User: The binder covers an arginine-rich surface, a helix and its neighbouring strands and loops, on a transcriptional regulator from Candidatus Bathyarchaeota.

Target: MVRRSVLDAVNHELRLIRYRLDDIEKTLNIFTPKPVAVQDTALLQLPDHLRCSYLMVASKGECDAVAVSNQTGRCRAIESNYLNQLSRMGWLLKRREGRRVLFRLAPH

Starting binder: GDAFFEQLEELLEENKDNEKAQEFLQDMYELIQNLQKQQQAQQGQGGQQQEEQIDDVIDTMQDELDEFEEDSEEAVQKFFRSFYNDFKSIMRQ

Predicted starting complex, target first:
């Protein structure tokens, strides 16, 4: 109850931040090339934003969300979310190394 | 909605000289905003997908919190953990 009224006030501020982030995202629109050189037709069924993150891990080898973010230009937290989603879906394996979370291609 | 953002704003002010706390709190804002965007874009296609998106965000928040906790004093870590537990409980209802 108390948190709801506070959430409403903060949501107003975040709407302004979201507008700026959306505007930046449009300006920096990182291309999602239609077919990259994909060797697996199952990859074409992934949503474009997830396929982008997956292909970065495939290209770099085992890496963390910072490495993916540096290549895609998308926010690190958002890439971490996408990598976790890919891991849940079975495309990536996730492990911890100290305080780092690392992702690598799942074997078949 | 919830009041998570007010708690995040209080933590931002209390920790304004702590770069890692600032990064953590900015990540929380972006994750919640992106979740809201994804929920709206996928309207109508089954609550299973929406539940999975929430679970993925919770997993990401847990990863971020664990990374932050290794760099932080124990008292701050307990406070951030309490915030995470409240978010998880409310989003799973």

Advisor: All structures and outcomes here are computed, so experiments might disagree. Each trial mutates the incumbent, the best binder so far.

User: The first trial is E30I with T60H. Glu30 rests against target Cys75; Thr60, in the third helix, against target Ser80 and Asn81, hydrogen-bonding to Asn84. Is predicted binding enhanced?

Advisor: No, it falls sharply, and no reliable pose emerges. Histidine may crowd the target helix, though either mutation could be responsible.

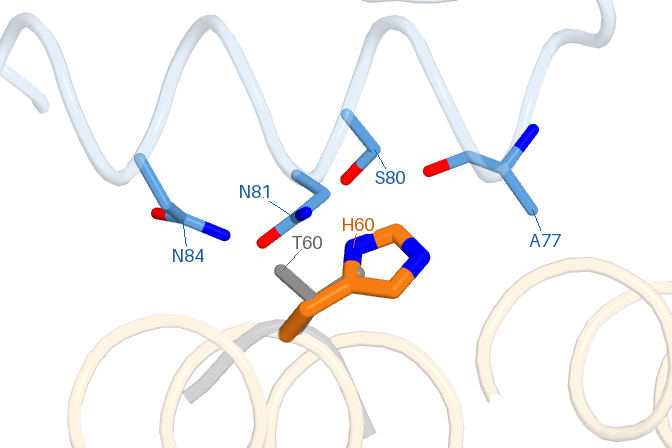
T60H overlaid on the earlier pose near target Ser80, Asn81 and Asn84, with old side chain gray, new orange and target residues blue. Here and below, any dashes link polar atoms that lie close in one sampled model; a bond that most other predictions lack is treated as absent in the text.

User: Next are G1M, F5L and Q38E. Gly1 has no steady contact, Phe5 meets target Leu7, and Gln38 grazes target Tyr82. Would the modelled hold be firmer?

Advisor: No, about as firm as before. Met1 and Leu5 lack steady contacts and Glu38 grazes target Gln85, suggesting the Leu7 contact matters little.

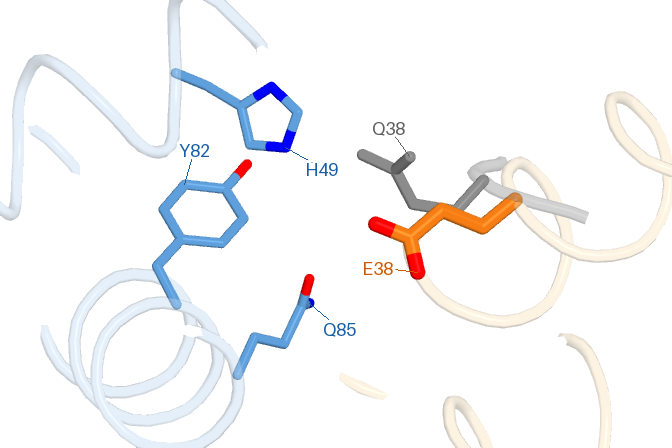
Q38E near target Tyr82 and Gln85.

User: Take D2Y with D56W. Asp2 brushes target Arg4; Asp56 lies against target Gln85 and salt-bridges Arg88. Is binding predicted to strengthen or weaken?

Advisor: To weaken. Tyr2 has no steady partner, and Trp56 keeps both neighbours without the salt bridge. Binder Asp55 and Asp59 pair with Arg88 while Glu52 lets go, apparently an inadequate exchange.

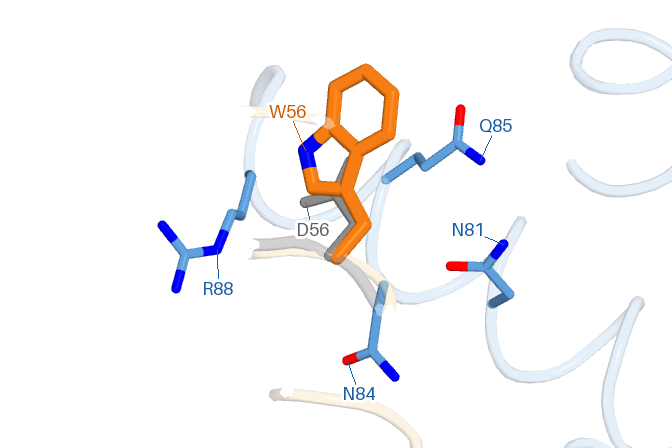
D56W beside target Gln85 and Arg88.

User: Phe4 has no steady contact, and Glu30 touches target Cys75. Does F4E with E30R enhance predicted binding?

Advisor: No, it reduces it greatly. Arg30 still touches Cys75, Glu4 stays off the target, and the pose shifts. Contacts don't explain the loss; added positive charge near target arginines, or a disturbed binder fold, might.

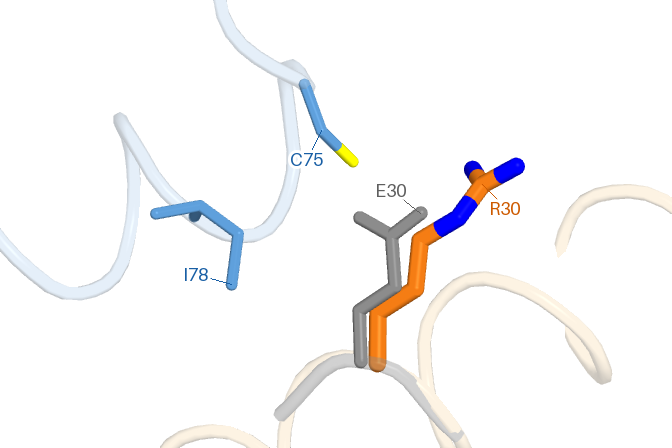
E30R near target Cys75 and Ile78, old binder overlaid on the new pose.

User: Glu52 salt-bridges target Arg88, and Asp59 grazes target Asn84. With E52N and D59E, would the modelled grip be firmer?

Advisor: Yes, firmer, making this the incumbent. Asn52 touches Arg88 without a salt bridge, while Glu59 lies against Asn84 and pairs with target Lys94. The pose shifts, linking binder Glu67 to target Arg76 and Asp66 to target Arg99 through a backbone hydrogen bond. Glutamate's extra reach plausibly helps.

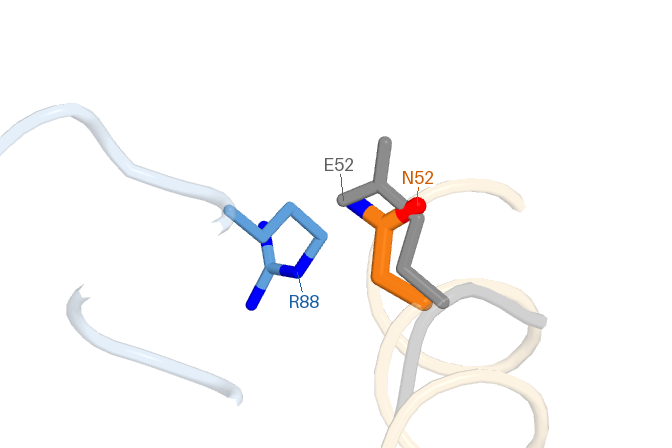
E52N beside target Arg88, old binder overlaid on the new pose.

User: Now T60L with D63N. Thr60 and Asp63 both hydrogen-bond to target Asn84; Asp63 also salt-bridges target Lys94 and Arg96 and touches Val101. Stronger or weaker in the prediction?

Advisor: Much weaker, with no dependable pose. Losing a hydroxyl and a charge together probably dismantles this polar network.

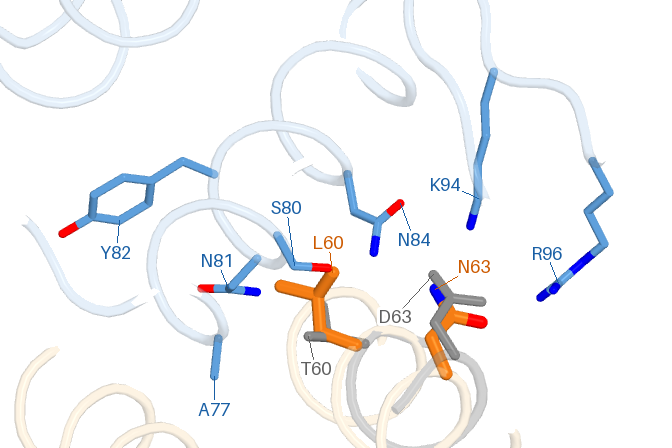
T60L and D63N overlaid on the earlier pose near target Asn84, Lys94 and Arg96.

User: Asn52 touches target Arg88, Asp56 pairs with it, and Glu59 pairs with target Lys94. Do N52M, D56N and E59Q enhance predicted binding?

Advisor: No, it drops steeply. Met52 barely reaches Arg88, Asn56 hydrogen-bonds to it, and Gln59 only brushes Lys94 and its neighbours. Amides preserve shape but lose charge, which these basic partners seem to need.

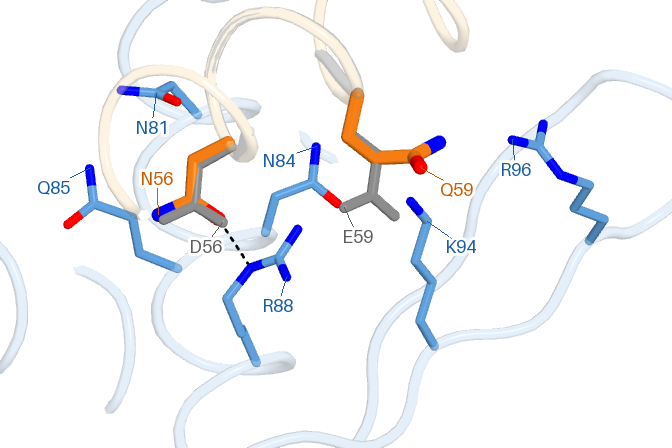
D56N and E59Q near target Arg88 and Lys94.

User: Consider N34I, Q38E and E64F. Asn34 meets target Ile78, Gln38 skims target Asn81 and Gln85, and Glu64 salt-bridges target Arg76. Would the modelled hold tighten?

Advisor: No, it loosens, and the pose moves. Ile34 stays on Ile78, Glu38 loses contact, and Phe64 covers target Arg76, Ala77 and Ser80. That packing may not repay the lost salt bridge.

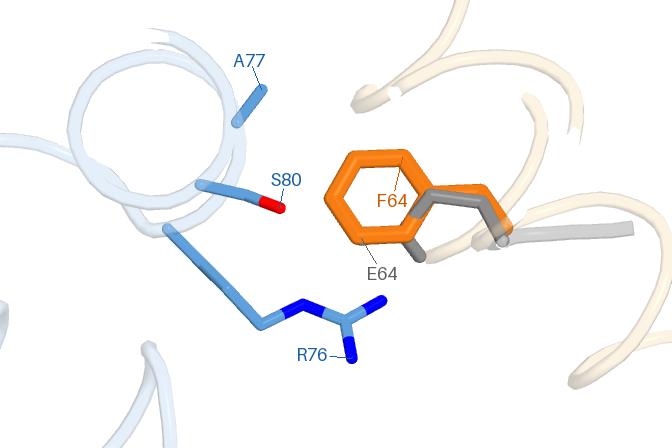
E64F near target Arg76, Ala77 and Ser80, old binder overlaid on the new pose.

User: Gln53 has no steady contact, and Glu67 salt-bridges target Arg76. Is Q53L with E67Q predicted to strengthen or weaken binding?

Advisor: To strengthen it, so both carry forward. Leu53 grazes target Gln85, and Gln67 only brushes target Arg76, Arg99 and Val101. In the shifted pose, binder Gln38 hydrogen-bonds to target Asn81 and Gln85, so better seating may outweigh the lost pairing.

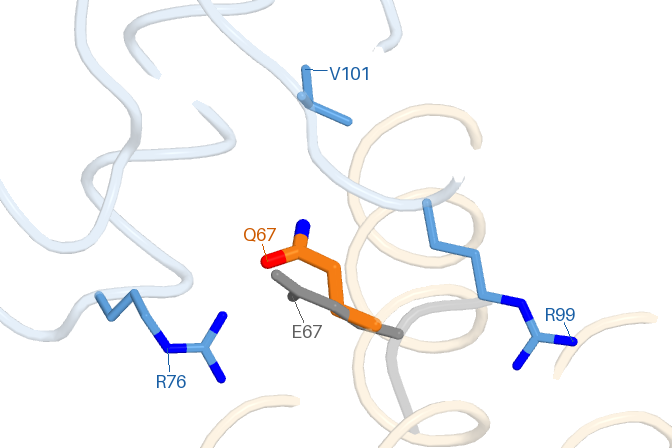
E67Q near target Arg76, Arg99 and Val101.

User: Asn52 touches target Arg88, and Gln67 has just those light contacts. Does N52D with Q67D enhance predicted binding?

Advisor: No, it is essentially unaltered, although Asp52 salt-bridges Arg88 and Asp67 salt-bridges target Arg99. At the interface's edge, ion pairs may barely repay the water they displace.

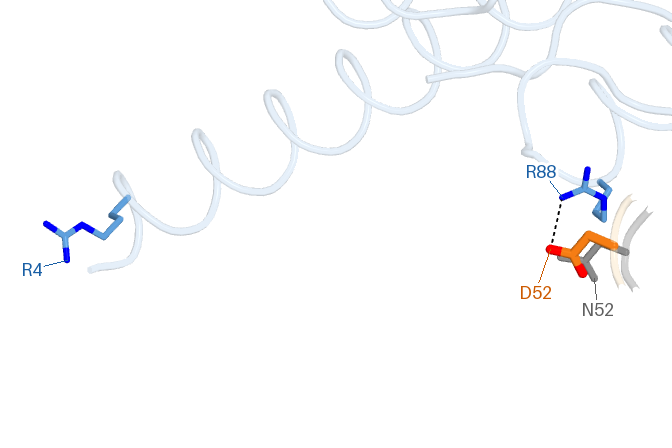
N52D near target Arg4 and Arg88.

User: Next come L53N, D56E and T60K. Leu53 grazes target Gln85, Asp56 pairs with target Arg88, and Thr60 bonds to target Asn84. Would the modelled hold be firmer?

Advisor: No, far less firm, without a credible pose. A long, positive lysine probably suits Thr60's close quarters poorly, but the three mutations aren't separated.

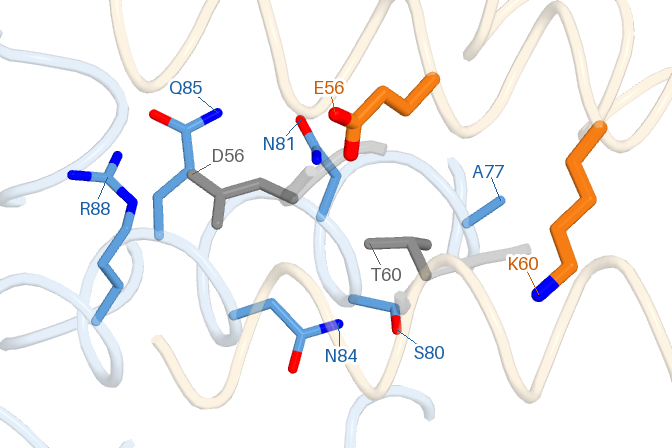
T60K and D56E overlaid on the earlier pose near target Asn81, Asn84 and Arg88.

User: Asn34 contacts target Ile78, Asp56 pairs with target Arg88, and Glu69 skims target Arg99. Which way do N34V, D56I and E69D move predicted binding?

Advisor: Far downward. Val34 keeps Ile78, Asp69 loses contact, and Ile56 lies against target Asn84, Gln85 and Arg88. The pose shifts and binder Gln38 loses its hydrogen bonds. Binder Glu59 now pairs with Arg88, seemingly no substitute for Asp56.

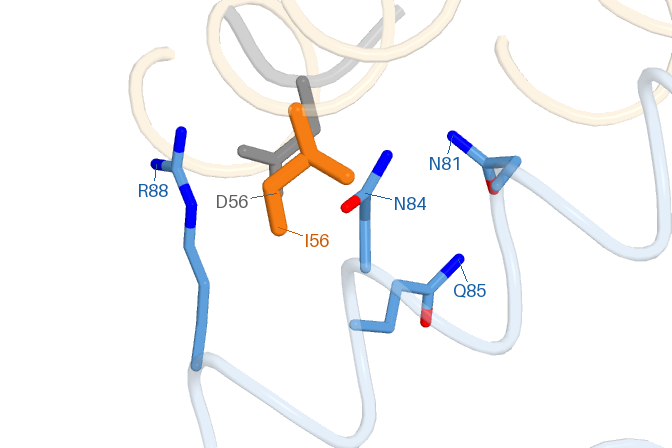
D56I near target Gln85 and Arg88, old binder overlaid on the new pose.

User: Gln38 hydrogen-bonds to target Asn81 and Gln85, and Leu53 grazes Gln85. Does Q38M with L53A enhance predicted binding?

Advisor: No, it reduces it. Met38 merely brushes both partners, and Ala53 has no steady contact. Losing the amide's bonds, leucine's bulk, or both could be the cause.

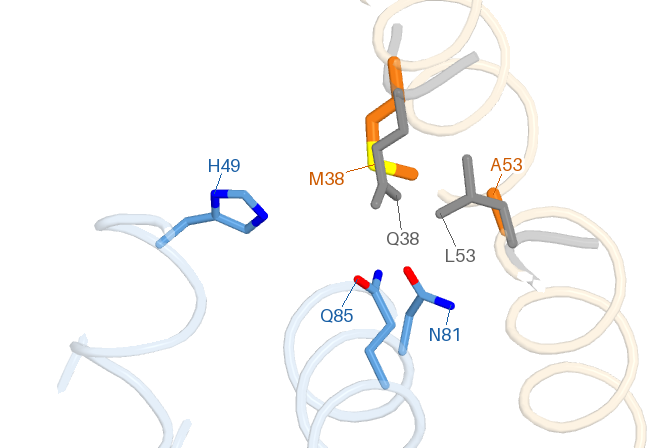
Q38M and L53A near target Asn81 and Gln85.

User: Asp56 pairs with target Arg88, and Asp63 with target Lys94 and Arg96. Would D56E with D63P hold more firmly in the model?

Advisor: No, much less firmly, and the pose is uncertain. Proline removes the charge and likely distorts the third helix; Glu56's share is unknown.

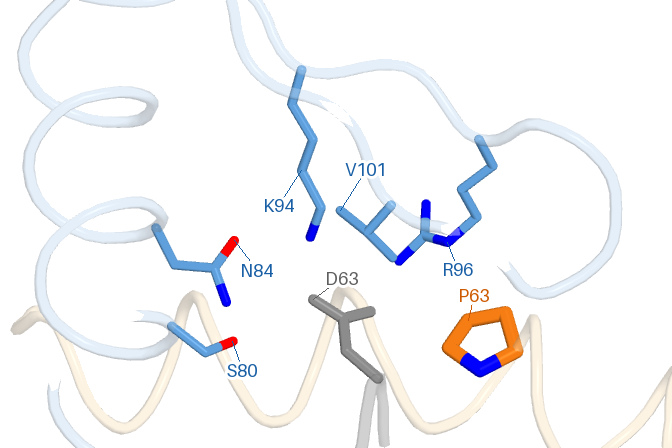
D63P overlaid on the earlier pose near target Asn84, Lys94 and Arg96.

User: What about N34I with D63L, replacing a contact with target Ile78 and those same Lys94 and Arg96 pairings? Stronger or weaker predicted binding?

Advisor: Far weaker, with no trustworthy pose. Leucine suits helices, and Ile34 allowed a pose earlier, so suspicion falls on the missing carboxylate.

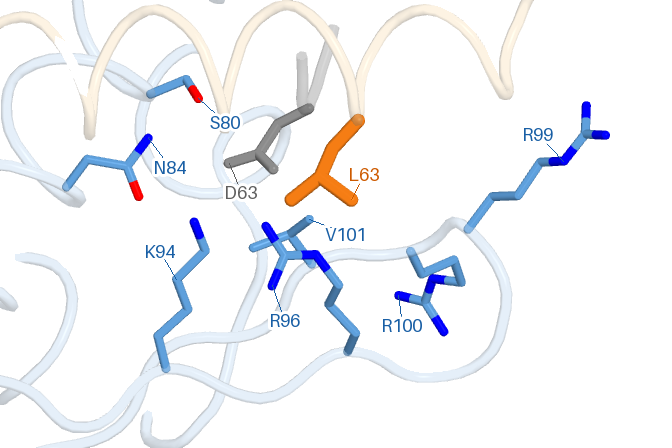
D63L overlaid on the earlier pose near target Asn84, Lys94 and Arg96.

User: Glu30 sits by target Cys75, and Asp56 pairs with target Arg88. Does E30A with D56Q enhance predicted binding?

Advisor: No, it falls substantially. Ala30 skims Cys75 and target Ile78, while Gln56 touches target Gln85 and Arg88 without a salt bridge. The pose shifts and binder Glu59 again pairs with Arg88, apparently without compensating.

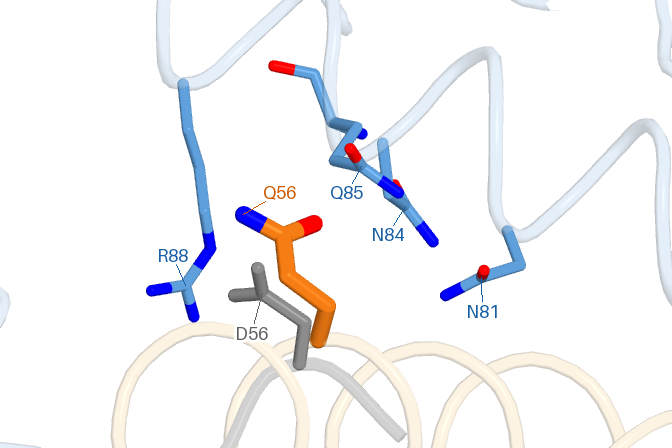
D56Q near target Gln85 and Arg88, old binder overlaid on the new pose.

User: Try L12M, N34H and F79Q. Binder Leu12 and Phe79 have no steady target contact; Asn34 meets target Ile78. Would the modelled grip be firmer?

Advisor: Yes, firmer, giving a new incumbent. His34 lies against both Ile78 and target Tyr82, although binder Gln38 loses its hydrogen bonds. The ring's broader contact plausibly helps, but Met12 and Gln79, still off the target, could act through the fold.

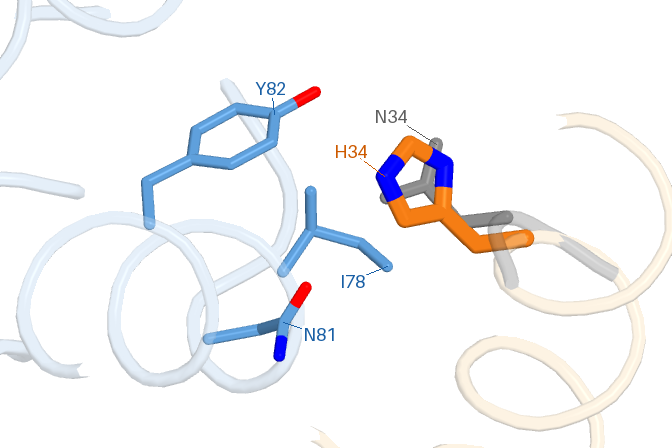
N34H near target Ile78 and Tyr82.

User: Which design is best overall?

Advisor: This last one, carrying L12M, N34H, E52N, Q53L, D59E, E67Q and F79Q. Its predicted binding is far better than the start's, with a confidently modelled interface.

Final binder: GDAFFEQLEELMEENKDNEKAQEFLQDMYELIQHLQKQQQAQQGQGGQQQENLIDDVIETMQDELDQFEEDSEEAVQKQFRSFYNDFKSIMRQ

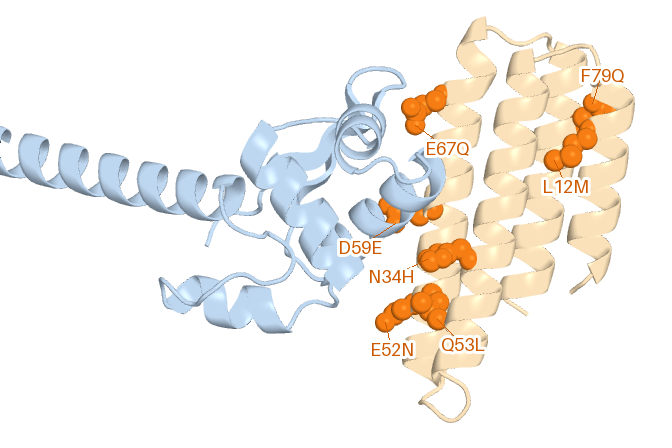
The final complex, target pale blue and binder pale orange, with side chains changed from the start as orange spheres.

User: What does this target want from a binder?

Advisor: The predictions favor an acidic third helix facing its basic residues: binder Asp56 for target Arg88, Glu59 for Lys94, Asp63 for Lys94 and Arg96, and Glu64 for Arg76. Small, polar Thr60 sits among these, hydrogen-bonding to target Asn81 and Asn84. On the binder's second helix, Leu31 packs against target Ala77 and Asn81, and His34 against Ile78 and Tyr82. Binder Asp27 and Asp66 add salt bridges to target Arg76 and Arg96, though they and Leu31 go untested.

Binder positions 52 and 67 seem not to need a charge. The predictions argue against bulk at 60, neutralizing 56, 63 or 64, and replacing Glu30, with the caveat that each of these mutations comes alongside others.